# Pairing With a Charged Strand: Worked Questions on a Copper Chaperone

One lysine stands out on this target. It follows directly after two glutamates in an exposed strand, so a binder lying along that strand meets negative and positive charge side by side. The target is the copper chaperone PCu(A)C from a Gammaproteobacteria bacterium, one of a family of bacterial proteins that carry copper.

Target sequence: MKLLKYTVITLVFISDISLANLSLENSWVRAAPMNSTKMSAYGLLKNNTMSSFNLIRIEASGFKNTQIHQSQINKEIMSMKELKNFTIEANSEIELTPGGKHIMLQSPMKIFKIDDSVELLLFFESSYEEKVIRVNAPIKREAP

Starting binder sequence: DDDDDDDDDEAIELSASLRFPGGQFVAKVKLFPNGDIEITLSFQADDDDDEEARPELRKRKRRYQRAFARALSELEAQ

Predicted complex (target, then binder):
Amino acid sequence: MKLLKYTVITLVFISDISLANLSLENSWVRAAPMNSTKMSAYGLLKNNTMSSFNLIRIEASGFKNTQIHQSQINKEIMSMKELKNFTIEANSEIELTPGGKHIMLQSPMKIFKIDDSVELLLFFESSYEEKVIRVNAPIKREAP
Amino acid sequence: DDDDDDDDDEAIELSASLRFPGGQFVAKVKLFPNGDIEITLSFQADDDDDEEARPELRKRKRRYQRAFARALSELEAQ
């Protein structure tokens, strides 16, 4: 008896060849003195989709509040501005850096040391859907 | 977009739907080899013109979105 009809093999049902749609690459949190009331997170925010997304909220393990801030270097005055509606355009990337845009982590609820990590949840919204990414950002003195 | 070295970055994808009066949420979860997680929540209304249900659905979406993100962070121990 020939079994040639049974050579149909199991197919992978749904496995997309996937880059991350949204990512925060090389994420890290700058080490701070133990009595600091805030810390900052950095990394490369990438949008590999064909849609623009608004970053509408961030949650960070061990912190009460988070915001997106932008440090600006004016000719005379350094200023810092909260960005309430932070958009990352389709097929683009935004650097989060100590001298630029960054994630402000406020009111630490524990002492964070080198070798610790901060779990970051970034909440994005588009016209069609919402995405949440989870990354672990290690505490470091300098960018990794 | 014919990058053929994507196999090293391939995510495991899980999908679930949650049905309720007025529509459904479809959740997709991608688990990346480096430990990162991406959750996508899509809402599909049964009636696109049912705007009176949207405020309550928006509150449900926020709650589920937070619950899913937290639950997946706890699964890291596996």

Every structure and every binding outcome here is computed, from how a structure prediction model scores the interface; nothing is measured.

The lysine is the target's K131, after E129 and E130. In the starting model, the binder's third strand pairs backbone to backbone with this stretch, and its long helix lies across the target nearby. Each question compares a variant with the working design, the best so far.

## The paired strand and the helix beside it

The first variant makes three replacements in the binder: D to I at position 6, F to V at position 32 and T to W at position 40. D6 only grazes the target's I17, F32 rests on L19 and A20, and T40 contacts E129 and K131, with a hydrogen bond to K131. Is the interaction with the target likely to be reinforced by these replacements?

Prediction: No, likely undermined. The model finds no trustworthy placement for this variant, so there are no new contacts to read. Tryptophan's bulk in place of a small threonine may be part of the trouble, but the three changes cannot be separated. The working design stays as it was.

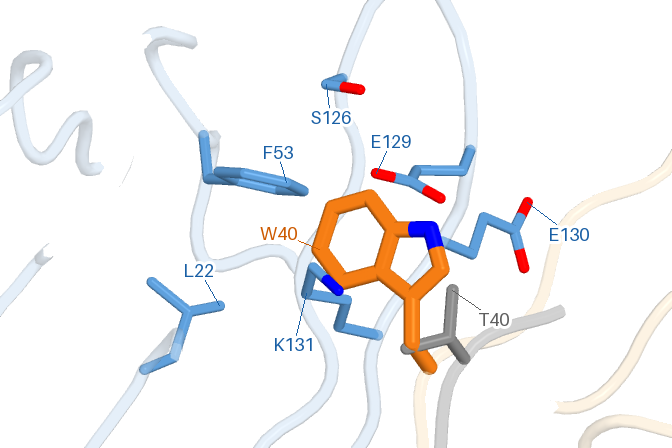
Close-up of T to W at position 40, laid onto the earlier design's pose, with the old side chain gray, the new one orange and target residues including E129, E130 and K131 blue. Only one of the repeated predictions is pictured each time, with dashes for its possible hydrogen bonds; a bond that most other predictions lack is treated as absent in the text.

The next variant combines E to L at position 38, Q to I at position 65 and A to N at position 77. The binder's E38 forms a salt bridge with the target's K131 and hydrogen bonds to the backbone of N21 and L22. Q65 touches F123 and V132 and hydrogen-bonds to E130; A77 has no steady contact. I'm curious, and would appreciate your insight, about whether this variant leaves the target bound more firmly than the working design does.

Prediction: Yes, more firmly. L38 now rests on K131, I65 lies against E130, K131 and V132, and N77 grazes E119 and R134. The gain comes despite a lost salt bridge; greasy I65 beside V132 probably helps. All three replacements are carried forward.

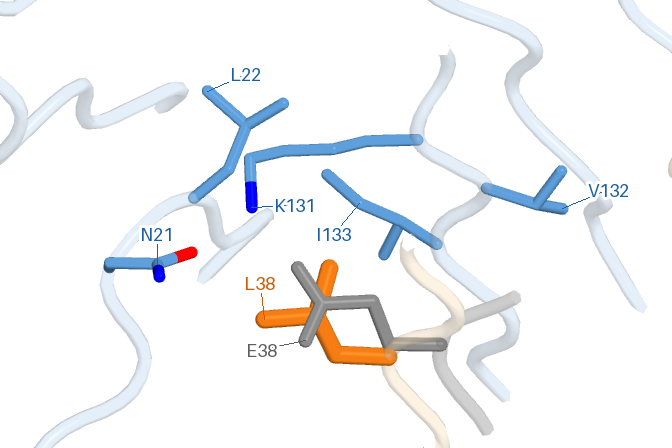
Close-up of E to L at position 38, with the target's N21, L22, K131, V132 and I133.

Now S becomes R at position 42 and K becomes M at position 61. The binder's S42 just brushes the target's Y128 and E129, while K61 packs against E130 and forms a salt bridge with it. Is binding better after these two replacements, or not?

Prediction: Better, yes. R42 gains a salt bridge with E129, and M61 lies against both E129 and E130. Positive charge at position 42 plausibly suits the acidic E129, although the pair was tested together. Both replacements join the working design.

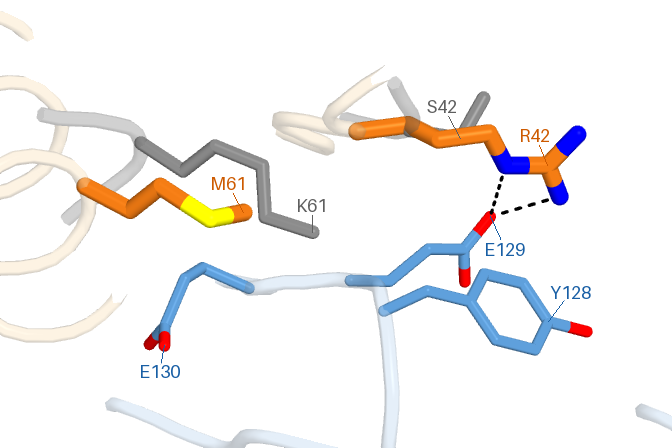
Close-up of K to M at position 61 and S to R at position 42, with the target's Y128, E129 and E130.

## Along the strand from E129 to R134

Four binder positions change here: I to Y at 37, I to E at 39, R to K at 42 and I to D at 65. I37 and I39 pair through their backbones with the target's R134 and V132, R42 forms a salt bridge with E129, and I65 covers E130, K131 and V132. Claim: this variant and the working design bind the target about equally. True or false?

Prediction: False; the variant binds much worse. No reliable placement emerges. Two new acids near the target's E129 and E130 would be expected to repel, though no single replacement can be blamed. None is kept.

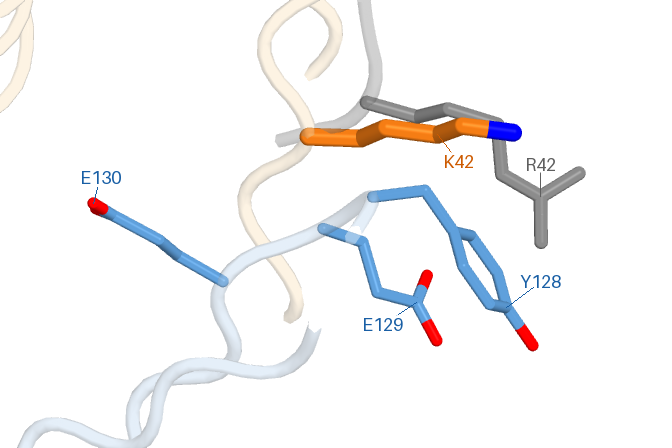
Close-up of R to K at position 42, with the target's Y128, E129 and E130.

The next variant has I to V at position 37, R to Y at position 42 and R to A at position 54. The binder's I37 pairs with and packs against the target's R134, R42 holds its salt bridge with E129, and R54 has no steady contact. Is the interaction with the target likely to be reinforced by this set?

Prediction: No, likely undermined. V37 keeps both contacts with R134 and A54 still touches nothing, but Y42 only packs against E129. The missing charge opposite that glutamate is a likely cost. Nearby, R62 gains a salt bridge with E130 while R58 loses its own. The working design is unchanged.

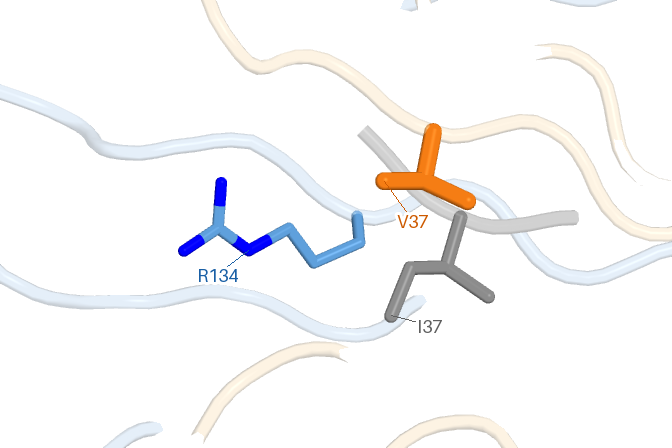
Close-up of I to V at position 37, with the target's R134.

Next come K to F at position 30, I to S at position 39 and R to H at position 58. The binder's K30 hydrogen-bonds to the target's S18, and I39 pairs with V132. R58 packs against E125, hydrogen-bonds to the backbone of S126 and S127, and forms a salt bridge with E130. I'm curious, and would appreciate your insight, about whether this variant holds the target more firmly than the working design does.

Prediction: No, far less firmly. Again the model offers no dependable pose. Small, polar serine is a poor stand-in for greasy isoleucine at position 39, which may contribute, but the changes are not separated. None is kept.

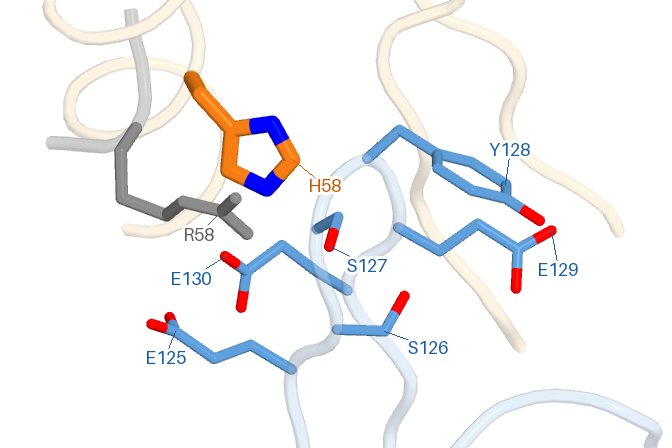
Close-up of R to H at position 58, laid onto the earlier design's pose, with target residues E125 to E130.

Another variant changes L to M at position 38, I to V at position 39, L to A at position 41 and R to L at position 58. The binder's L38 rests on the target's K131, I39 and L41 pair with V132 and E130, and R58 makes the contacts just described. Is binding better after this set, or not?

Prediction: Not. It's much worse. Backbone pairing survives at 39 and 41, and M38 moves onto N21 and I133. L58, however, only skims E130; an uncharged, greasy side chain cannot replace arginine's polar contacts, a likely part of the loss. The working design stands.

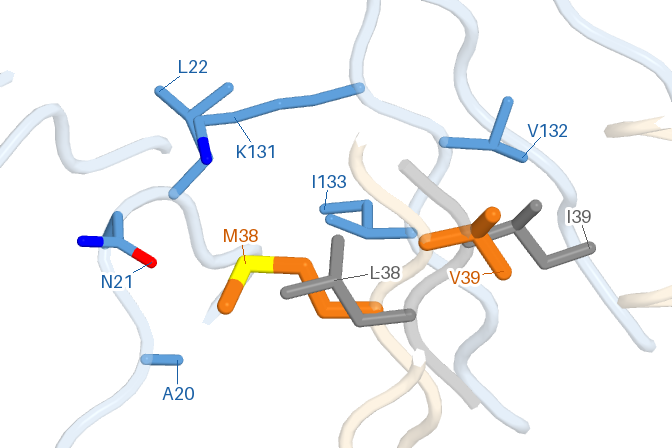
Close-up of L to M at position 38 and I to V at position 39, with target residues including N21, K131, V132 and I133.

## The helix and its polar contacts

Two helix replacements follow: R to Q at position 58 and E to M at position 76. The binder's R58 still has its contacts with the target's E125, S126, S127 and E130, and E76 forms a salt bridge with R134. Claim: this variant and the working design bind the target about equally. True or false?

Prediction: False; the variant binds better. Q58 keeps its packing on E125 and its hydrogen bond to the backbone of S126, while M76 lies against R134. Two salt bridges disappear, so the contacts do not readily explain the gain. Both replacements are carried forward.

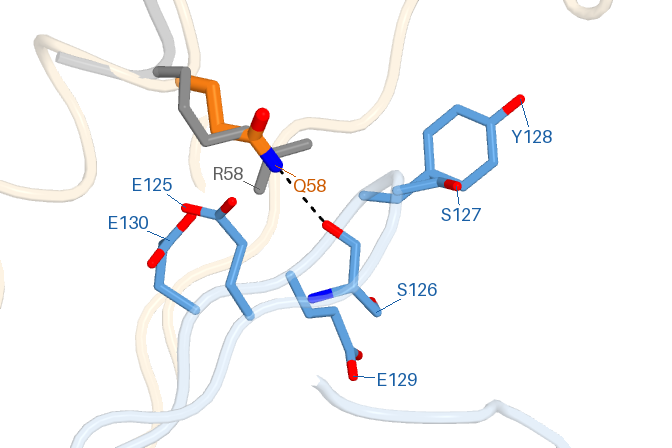
Close-up of R to Q at position 58, with target residues E125 to E130.

Now I becomes W at position 39 and R becomes Y at position 62. The binder's I39 pairs with and packs on the target's V132; R62 packs on I56 and forms a salt bridge with E125. Is the interaction with the target likely to be reinforced by this pair?

Prediction: No, likely undermined. W39 keeps its pairing and reaches R134 as well, and Y62 contacts F123 and hydrogen-bonds to E130. But the charge facing E125 is gone, a probable cost, and F43 loses its backbone pairing with Y128. Neither replacement is kept.

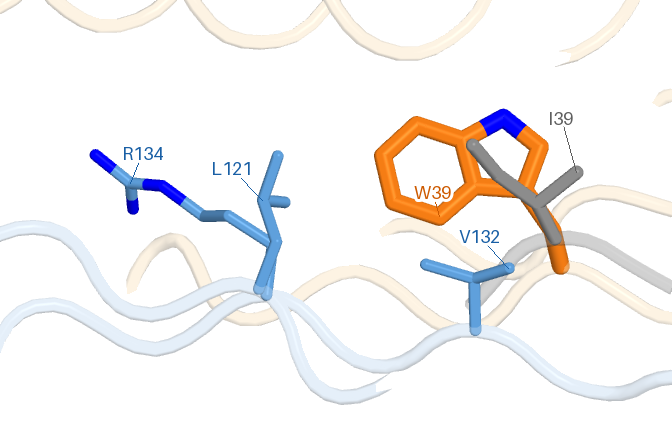
Close-up of I to W at position 39, with the target's L121, V132 and R134.

At the start of the helix, E becomes K at position 51 and R becomes E at position 54. Both old binder side chains pack on the target's Y128. I'm curious, and would appreciate your insight, about whether this variant leaves the target bound more firmly than the working design does.

Prediction: No, just as firmly. K51 barely reaches Y128 and E54 has no steady contact, yet the computed binding hardly moves. The contacts given up were perhaps worth little. The working design stays as it was.

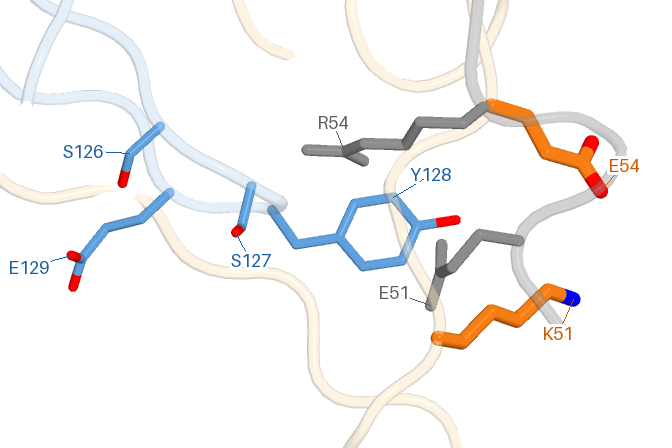
Close-up of R to E at position 54 and E to K at position 51, with the target's S126, S127, Y128 and E129.

This variant spans three strands: L to W at position 14, F to N at 32, I to M at 39 and L to M at 41. The binder's L14 packs on the target's F13, F32 on A20 and I39 on V132; I39 and L41 also pair with V132 and E130. Is binding better after these changes, or not?

Prediction: Not. It's worse. Both methionines keep the backbone pairing, but M39 no longer packs on V132, W14 has only glancing contacts, and N32 has none. Polar asparagine is a likely misfit beside A20, though four changes share the result. None is kept.

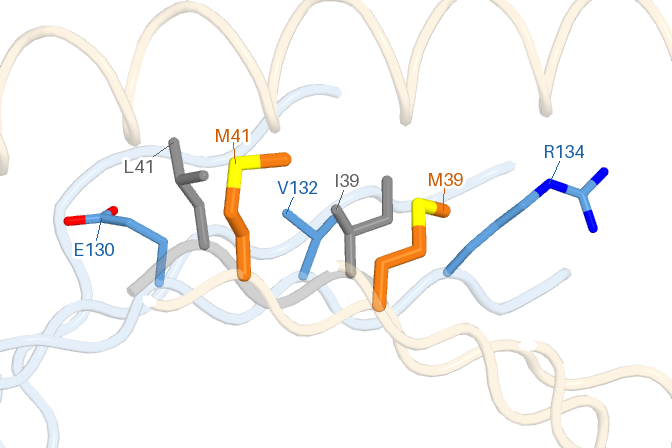
Close-up of I to M at position 39 and L to M at position 41, with the target's E130, V132 and R134.

## Around Y128

Two changes fall near the ends of the third strand: D to N at position 36 and A to P at position 45. The binder's D36 packs on the target's V135; A45 touches nothing steadily. Claim: this variant and the working design bind the target about equally. True or false?

Prediction: False; the variant binds better. N36 still packs on V135, while P45 now rests on Y128, joined there by F43 and D49. Proline's greasy ring plausibly suits the tyrosine. Both replacements are carried forward.

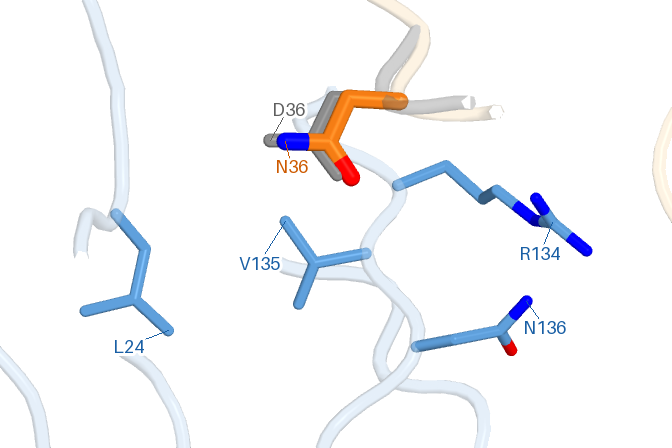
Close-up of D to N at position 36, with the target's L24, R134, V135 and N136.

Next are D to I at position 2, F to V at position 20, I to V at position 37 and R to L at position 54. The binder's D2 and F20 have no steady contact, I37 pairs with and packs on the target's R134, and R54 packs on Y128. Is the interaction with the target likely to be reinforced by this set?

Prediction: Yes, likely reinforced. V37 holds the same contacts as before, positions 2 and 20 still touch nothing, and L54 packs on both S127 and Y128. Greasy leucine beside the tyrosine is the likeliest visible contributor, but the four changes came together. All are carried forward.

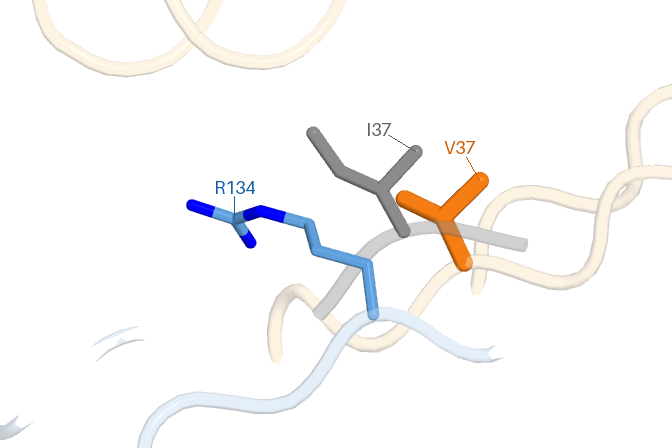
Close-up of I to V at position 37, with the target's R134.

The following variant has N to E at position 36 and L to F at position 54. The binder's N36 packs on the target's V135, and L54 on S127 and Y128. I'm curious, and would appreciate your insight, about whether it grips the target more firmly than the working design does.

Prediction: No, less firmly. E36 still packs on V135, but F54 touches only Y128, and F43 and L57 lose their contacts with that tyrosine. The larger phenylalanine may crowd its neighbors. Neither replacement is kept.

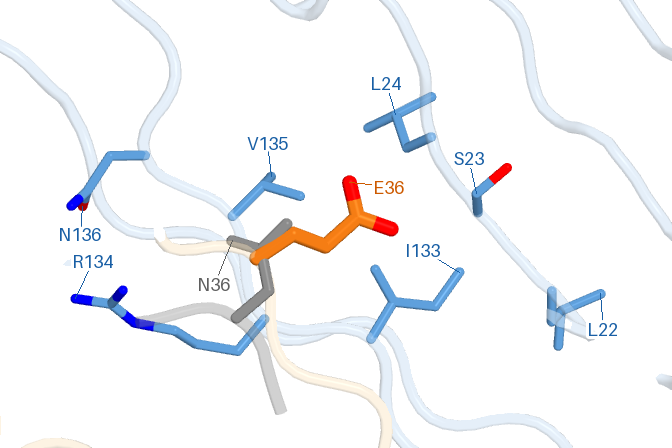
Close-up of N to E at position 36, with target residues including I133, R134, V135 and N136.

Here L becomes R at position 54 and Q becomes R at position 58. The binder's L54 packs on the target's S127 and Y128; Q58 packs on E125 and hydrogen-bonds to the backbone of S127. Is binding better after this pair, or not?

Prediction: Not. It's worse. R58 forms salt bridges with E125 and E130, yet R54 has no steady contact and L57 leaves Y128. The lost greasy contact probably outweighs the added charge pairs. The working design is unchanged.

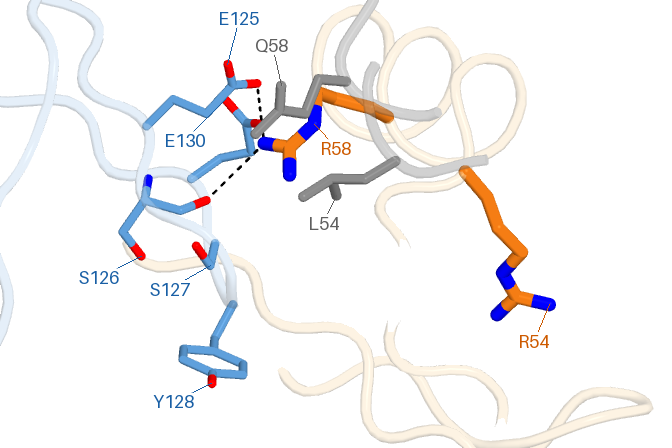
Close-up of Q to R at position 58 and L to R at position 54, with the target's E125, S126, S127, Y128 and E130.

## The strand's end and the helix core

Now F becomes S at position 43 and S becomes H at position 73. The binder's F43 pairs with the target's Y128 and packs on it; S73 hydrogen-bonds to E119. Claim: this variant and the working design bind the target about equally. True or false?

Prediction: False; the variant binds much worse. H73 keeps its hydrogen bond and also packs on E119, while S43 keeps only the backbone pairing. Serine has no aromatic ring to set against Y128, a likely reason. Neither replacement is kept.

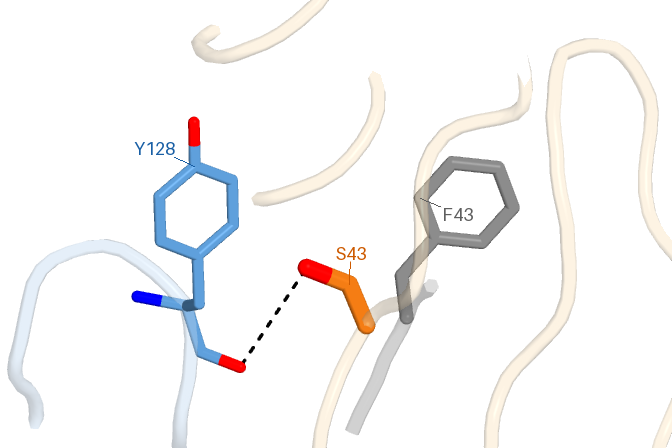
Close-up of F to S at position 43, the old binder laid onto the new pose, with the target's Y128.

Two lysines come next: P to K at position 45 and M to K at position 61. The binder's P45 packs on the target's Y128, and M61 on E130. Is the interaction with the target likely to be reinforced by them?

Prediction: No, likely undermined, and severely. The whole pose shifts. K61 still packs on E130, but K45 touches nothing steadily, and F43 and L54 both lose Y128. Swapping greasy proline for a charged side chain there is a plausible cause. Neither lysine is kept.

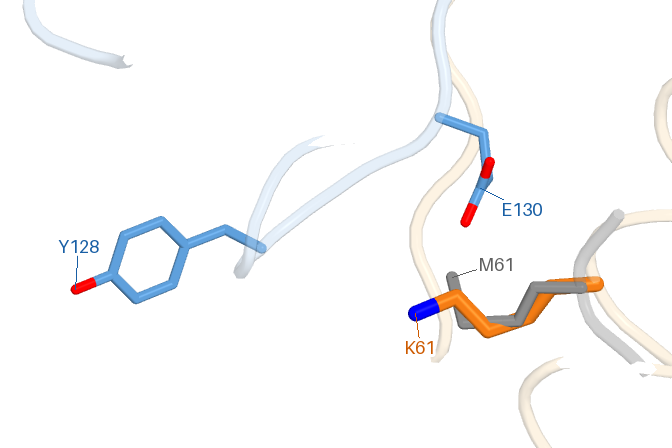
Close-up of M to K at position 61, with the target's Y128 and E130.

This variant takes D to T at position 8, F to L at 43, Q to T at 58 and A to V at 69. The binder's D8 grazes the target's S18, F43 pairs with and packs on Y128, Q58 contacts E125 and the backbone of S127, and A69 packs on F123 and V132. I'm curious, and would appreciate your insight, about whether it binds more firmly than the working design does.

Prediction: No, less firmly. L43 keeps both contacts and V69 adds L121, but T58 touches nothing steadily, perhaps because threonine is too short. I39 also stops packing on V132. None of the four is kept.

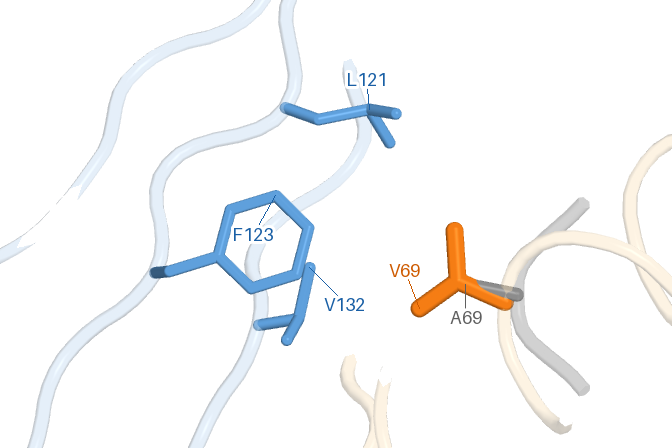
Close-up of A to V at position 69, the old binder laid onto the new pose, with the target's L121, F123 and V132.

## The final design and what this target wants

The best design is therefore the one carrying D2I, F20V, D36N, I37V, E38L, S42R, A45P, R54L, R58Q, K61M, Q65I, E76M and A77N. It is predicted to bind far better than the starting binder.

Final binder sequence: DIDDDDDDDEAIELSASLRVPGGQFVAKVKLFPNGNVLITLRFQPDDDDDEEALPELQKRMRRYIRAFARALSELMNQ

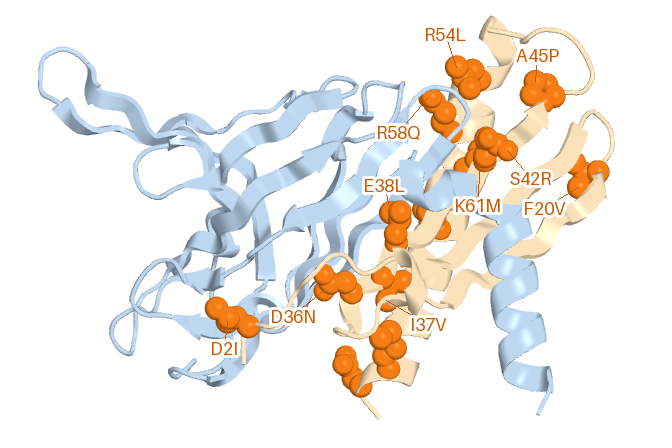
The whole final complex, target pale blue and binder pale orange, with the side chains that differ from the start shown as orange spheres.

The predictions favor a binder strand that pairs with the target from Y128 to R134. At its center, position 39 seems to want isoleucine: E, S, V, W and M all came with losses, though always alongside other changes. Position 37 is more tolerant, since valine appears in both a losing and a winning set. At position 42, arginine facing E129 is favored over the lysine and tyrosine tried.

Y128 wants greasy company: F at 43, P at 45 and L at 54. Serine at 43 and lysine at 45 came with the heaviest losses there, while F or R in place of L54 also came with weaker predicted binding.

On the helix, position 58 favors glutamine, long enough to reach E125 and the nearby backbone; H, L, T and a return to R all sat in losing variants. Arginine at 62 suits E125, methionine at 61 lies well against E130, and isoleucine at 65 covers E130 to V132.

What to avoid, as far as these mixed sets can show, is new acid near E129 and E130, polar replacements where greasy side chains meet the target, and trust in salt bridges alone: several were given up in variants predicted to bind better.